The target was the phage tail terminator protein from Pyramidobacter.

Target sequence: MTLVEAIRALVAGAGVQNVYIVDAPESLLSAGAVVVIPYGADTYETLPIGMQHFQIRVSAASFVASEALCWQAFRALADKTITGADRRCISSVAANQEPFFLGKEDALYIHEFNVQVTACWKE

Starting minibinder: SWEKHWAKSKPFFKRPEVVAAAKNGDVERGIELVRAYAAANPGDKFARLGIKHKKDPKAFHLILQLLVQGKPYVLAPFLD

All structures and outcomes here were computed, and none was checked by experiment.

Candidate 1 carried the binder substitutions p.Lys58Arg/p.Leu75Ile. Lys58 had hydrogen-bonded to the backbone of target Thr43 and rested on Tyr44, while Leu75 only grazed target Ile49. Predicted affinity was lower than for the starting design, which remained the running best. No reliable pose emerged, leaving it unclear why such conservative changes hurt.

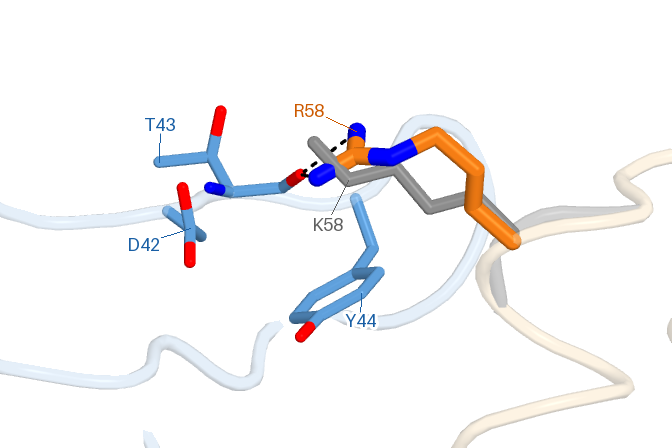
The p.Lys58Arg site near target Asp42, Thr43 and Tyr44, with the old side chain gray, the new one orange and target residues blue. These views use one predicted model apiece and draw its polar contacts as dashes; some don't hold up in repeat predictions, and the text doesn't count them.

Candidate 2 was p.Asp56Asn/p.Tyr73Asn. Asp56, in a binder loop, had hydrogen-bonded to target Thr46 and the Glu45 backbone, close to Glu45's like charge. Tyr73 had covered target Thr81, Ile90 and Ser92. Predicted affinity fell sharply, and the binder could not be placed with confidence. A small amide may have been a poor replacement for the broad tyrosine ring.

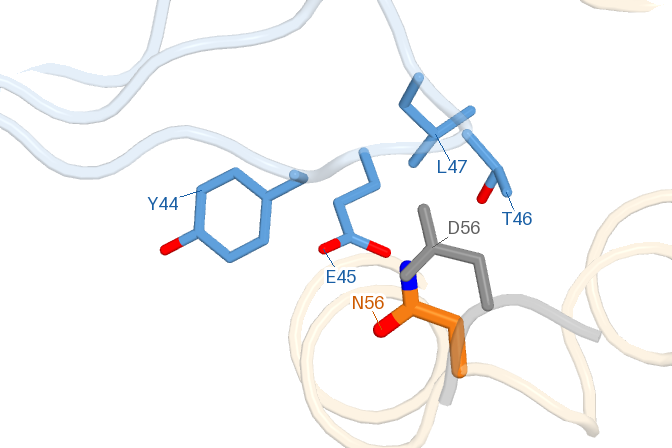
Binder p.Asp56Asn beside target Glu45 and Thr46.

Candidate 3, p.Asp56His/p.Ala59Gly, changed the same loop aspartate and the helical alanine lying against target Leu47. It gave much lower predicted affinity and no dependable pose. Glycine removes a packing methyl group and tends to loosen helices, though the bulkier histidine could also have been responsible.

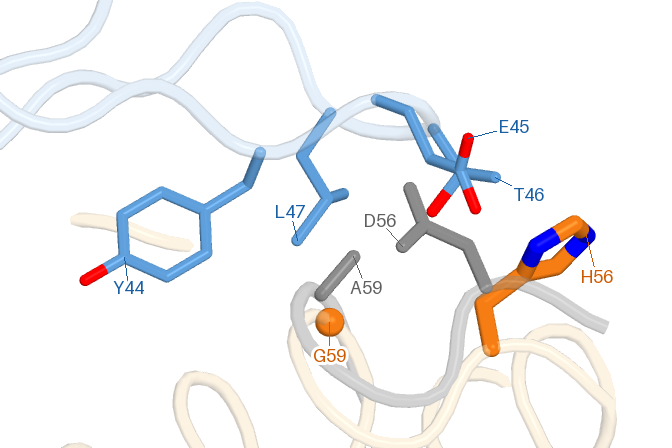
Binder p.Asp56His/p.Ala59Gly with target Tyr44 through Leu47.

In candidate 4, p.Asp56Thr/p.Tyr73Val put branched side chains at the binder's contacts with target Glu45 and Thr46 and with Thr81, Ile90 and Ser92. Predicted affinity was far lower, with the binding mode unresolved. Valine is hydrophobic but perhaps too short to span the surface tyrosine had covered.

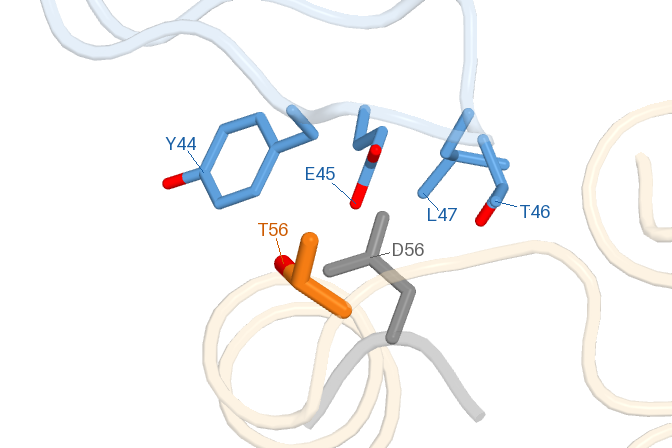
Binder p.Asp56Thr laid onto the earlier pose, near target Glu45 and Thr46.

Candidate 5 combined p.Asp56Tyr/p.Phe78Arg. Besides the loop's hydrogen bonds, this involved Phe78, which had packed against target Pro48, Ile49 and Cys120. A large drop in predicted affinity followed, and no convincing complex formed. Placing a charge on that nonpolar patch was one plausible cost, and crowding the loop with a ring was another.

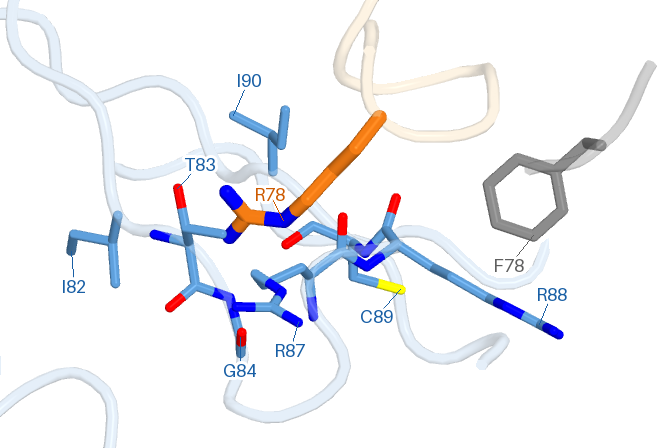
Binder p.Phe78Arg overlaid on the earlier pose, with target Arg87, Arg88, Cys89 and Ile90.

Candidate 6, p.Asp56Ser/p.Leu62Phe, shortened the loop residue facing target Thr46 and enlarged the helical leucine touching target Tyr44 and Ile49. Predicted affinity came out much lower. The pose was uncertain, but serine may have lacked reach, or phenylalanine may have been too large.

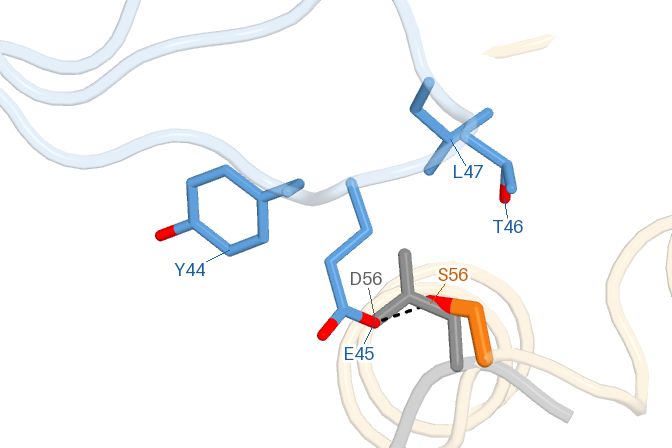
Binder p.Asp56Ser alongside target Tyr44 through Leu47.

Candidate 7 introduced p.Leu62Arg/p.Phe78Tyr, at two binder residues that had both leaned on target Ile49. Its predicted affinity was lower, and its placement was unreliable. Both substitutions added polar groups to hydrophobic contacts, where shedding water was probably costly.

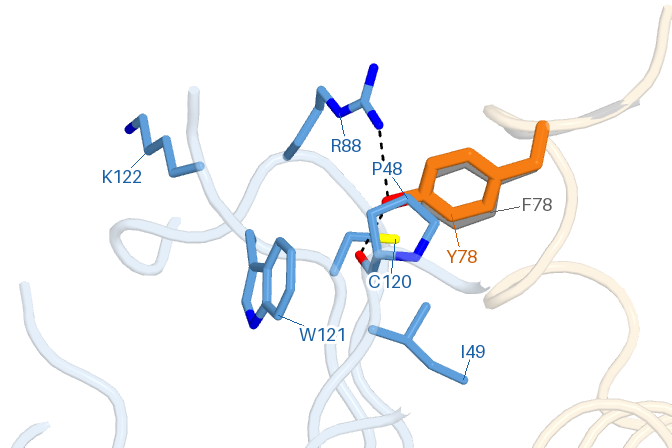
Binder p.Phe78Tyr among target Pro48, Ile49, Arg88 and Cys120.

Candidate 8 was p.Asp56Met/p.Ile63Gln, replacing the hydrogen-bonding aspartate and an isoleucine that had packed against target Leu47. Predicted affinity dropped steeply, with no trustworthy pose. The pair made a polar contact greasy and a greasy contact polar, and either mismatch might have sufficed.

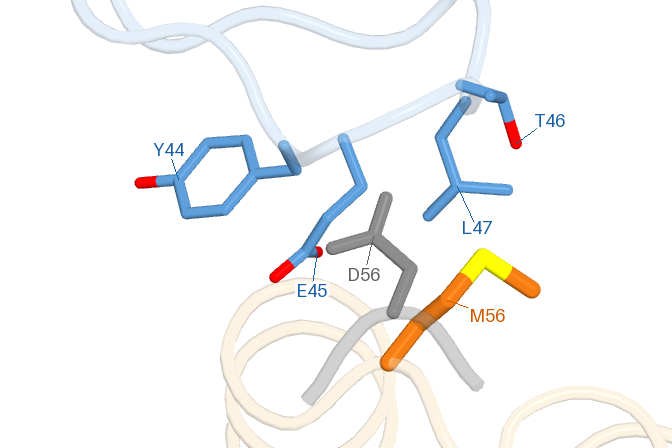
Binder p.Asp56Met near target Glu45, Thr46 and Leu47.

Candidate 9 carried p.Val74Trp/p.Phe78Ala in the binder's C-terminal helix. Val74 had touched target Ile49, and Phe78 the patch of Pro48, Ile49 and Cys120. The result was far lower predicted affinity and an undefined interface. Tryptophan may have crowded one site while alanine left the other underfilled.

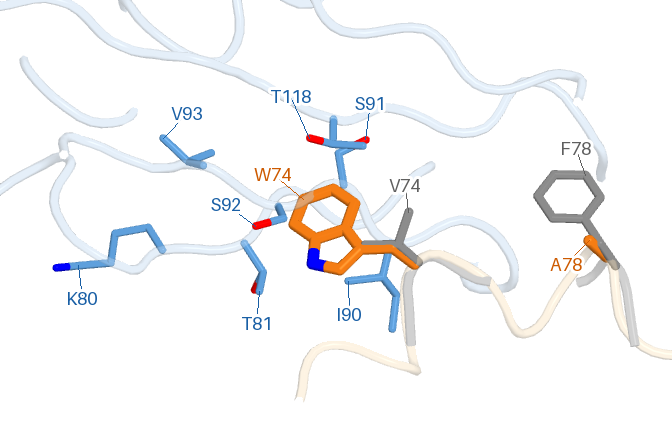
Binder p.Val74Trp/p.Phe78Ala laid onto the earlier pose, with target Thr81, Ile90, Ser92 and Thr118.

Candidate 10, p.Ile63Val/p.Lys71Asn, altered the isoleucine on target Leu47 and a loop lysine that had hydrogen-bonded to target Ser92. Predicted affinity was much lower, so the starting design was still the running best. No pose was secure, although asparagine was plausibly too short to reach Ser92.

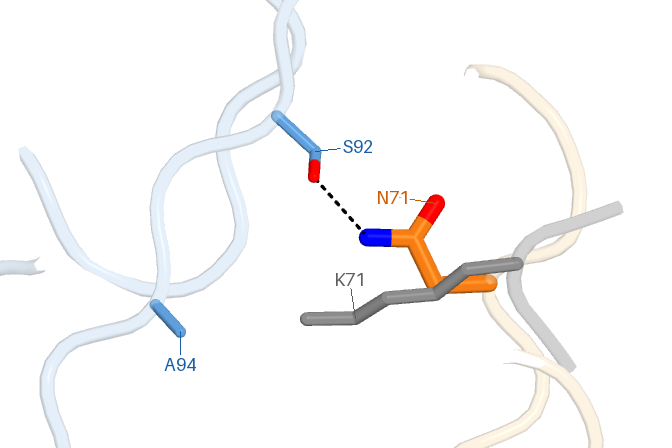
Binder p.Lys71Asn with target Ser92 and Ala94.

Candidate 11 paired p.Ile63Val/p.Phe78Leu, trimming the side chains on target Leu47 and on target Pro48, Ile49 and Cys120. Predicted affinity was higher, and this became the running best, with both substitutions carried forward. Val63 kept its contact with Leu47, while Leu78 held Pro48 and Ile49 but lost Cys120. Elsewhere, binder Lys71 now also packed against target Ser92, and binder Val74 reached target Thr118. Slightly smaller hydrophobic residues may have let the helices settle closer, though neither substitution could be credited alone. Valine's presence here also pointed to p.Lys71Asn as the likelier problem in candidate 10.

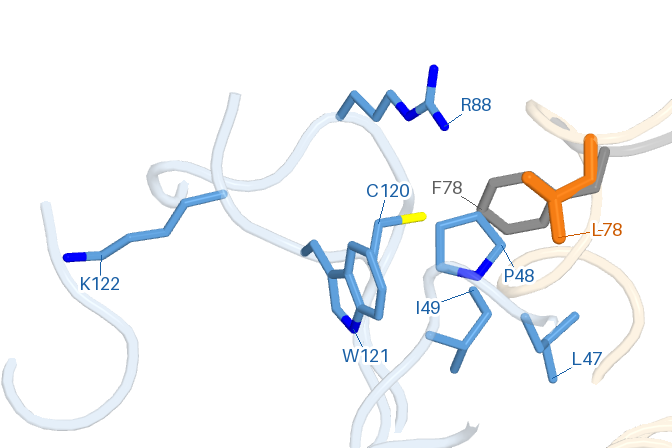
Binder p.Phe78Leu beside target Leu47, Pro48, Ile49 and Cys120.

Candidate 12 applied p.Tyr73Met/p.Leu78Trp to the new running best. Tyr73 had lain across target Thr81, Ile90 and Ser92, and Leu78 against target Pro48 and Ile49. Predicted affinity fell a long way, and no clear pose was found. Methionine lacked the flat ring, and tryptophan may have overfilled the space leucine occupied.

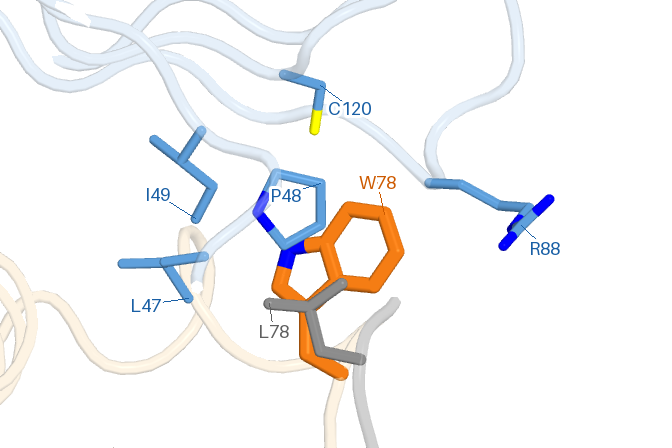
Binder p.Leu78Trp near target Pro48, Ile49, Arg88 and Cys120.

Candidate 13 was p.Lys58His/p.Leu78Gly. In the running best, Lys58 rested on target Tyr44 and Leu78 on target Pro48 and Ile49. Much lower predicted affinity resulted, without a credible docking position. Glycine left no side chain to cover the hydrophobic patch, and histidine may have fitted Tyr44 less well than flexible lysine.

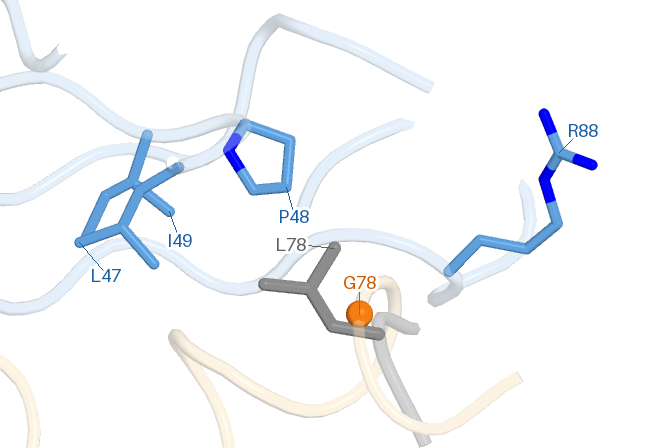
Binder p.Leu78Gly with target Leu47, Pro48 and Ile49.

Candidate 14, p.Lys58Pro/p.Leu62Phe, changed two residues of one binder helix. Lys58 had touched target Tyr44, and Leu62 by now contacted target Tyr44, Leu47, Ile49 and Thr118. Predicted affinity was far below that of the running best, and the pose was indeterminate. Proline could have distorted the helix, while phenylalanine, as in candidate 6, may have crowded a well-filled site.

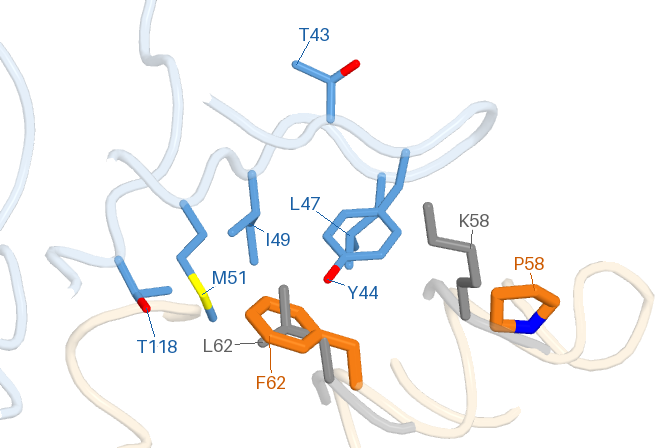
Binder p.Lys58Pro/p.Leu62Phe facing target Thr43, Tyr44, Leu47, Ile49 and Thr118.

Candidate 15 combined p.Phe46Tyr/p.Asp56Asn. Binder Phe46 had made no lasting target contact, and Asp56 still hydrogen-bonded to target Thr46 and the Glu45 backbone, near Glu45's negative charge. Predicted affinity was much higher, and both substitutions entered the running best. Asn56 hydrogen-bonded to and packed against Glu45, giving up the Thr46 contacts. The neutral amide probably relieved repulsion while preserving aspartate's shape. Charge removal alone seemed insufficient, since the other replacements at 56 had all been in losing pairs. Binder Tyr46 also made no steady target contact, so the contacts did not explain any share it had. Asn56 had also appeared in candidate 2, which suggested that losing Tyr73 had been the trouble there, although the backgrounds differed.

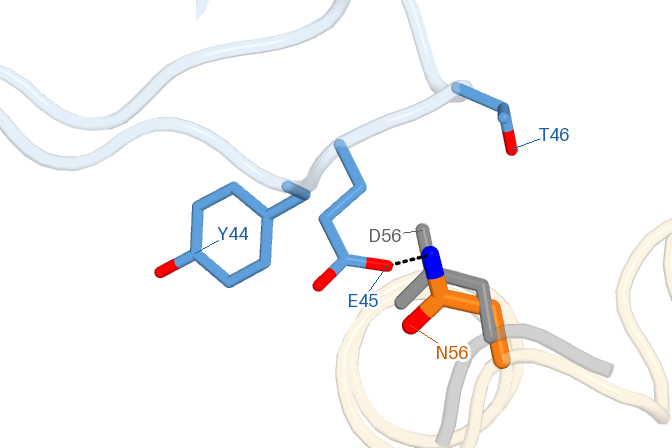
Binder p.Asp56Asn with target Tyr44, Glu45 and Thr46.

Candidate 16 introduced p.Lys71Glu/p.Tyr73Lys. Lys71 had bonded to and packed against target Ser92, next to Tyr73 on target Thr81, Ile90 and Ser92. Predicted affinity was far lower, and no well-defined complex appeared. Reversing one charge and trading the ring for another charge probably undid this edge of the interface, perhaps worsened by the nearby target Asp79.

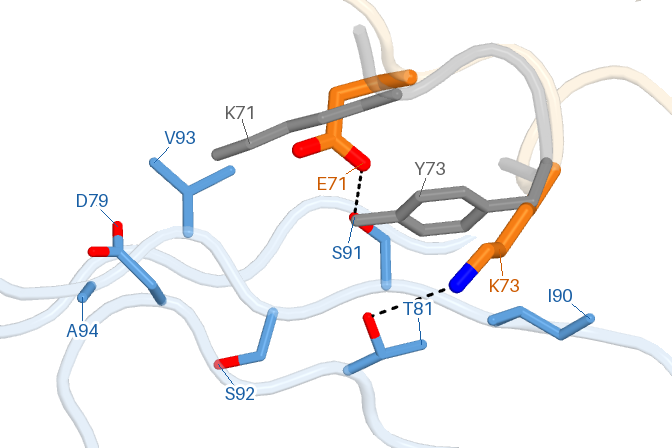
Binder p.Lys71Glu/p.Tyr73Lys near target Asp79, Thr81, Ile90 and Ser92.

The best design overall was candidate 15, which carried p.Phe46Tyr/p.Asp56Asn/p.Ile63Val/p.Phe78Leu. Its interface was modelled with confidence, and its predicted affinity was far higher than at the start.

Final sequence: SWEKHWAKSKPFFKRPEVVAAAKNGDVERGIELVRAYAAANPGDKYARLGIKHKKNPKAFHLVLQLLVQGKPYVLAPLLD

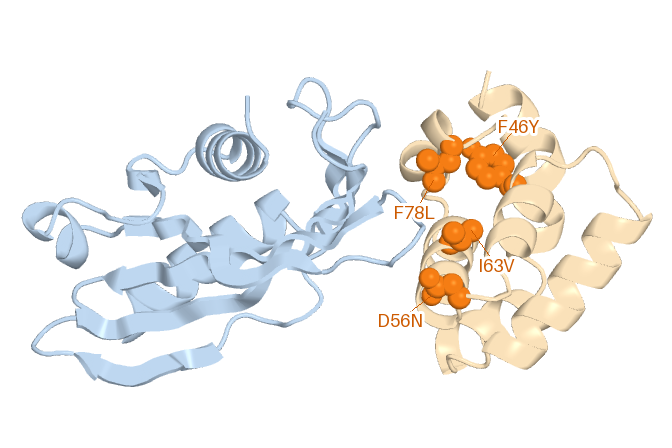
The whole final complex, with the target pale blue, the binder pale orange and side chains that differ from the start as orange spheres.

The predictions favored modestly sized hydrophobic side chains over target Leu47, Pro48, Ile49 and Thr118, supplied by binder Ala59, Leu62, Val63, Leu66, Val74 and Leu78. Along the target's Thr43 to Thr46 loop, they favored hydrogen-bonding partners: binder Lys58 for the Thr43 backbone, a neutral Asn56 for Glu45, and His53, never varied, for Thr46. On the other side, they favored a long Lys71 reaching target Ser92 and an aromatic Tyr73 across target Thr81, Ile90 and Ser92, with binder Pro77 resting on target Arg88 and Cys89.

Lower predicted affinity accompanied every replacement of binder Lys58, Leu62, Lys71 or Tyr73, as well as added bulk, charge or a stripped side chain at 78, and glycine or proline in the contacting helices. Because all substitutions came in pairs, these were patterns to avoid rather than proven effects of single residues.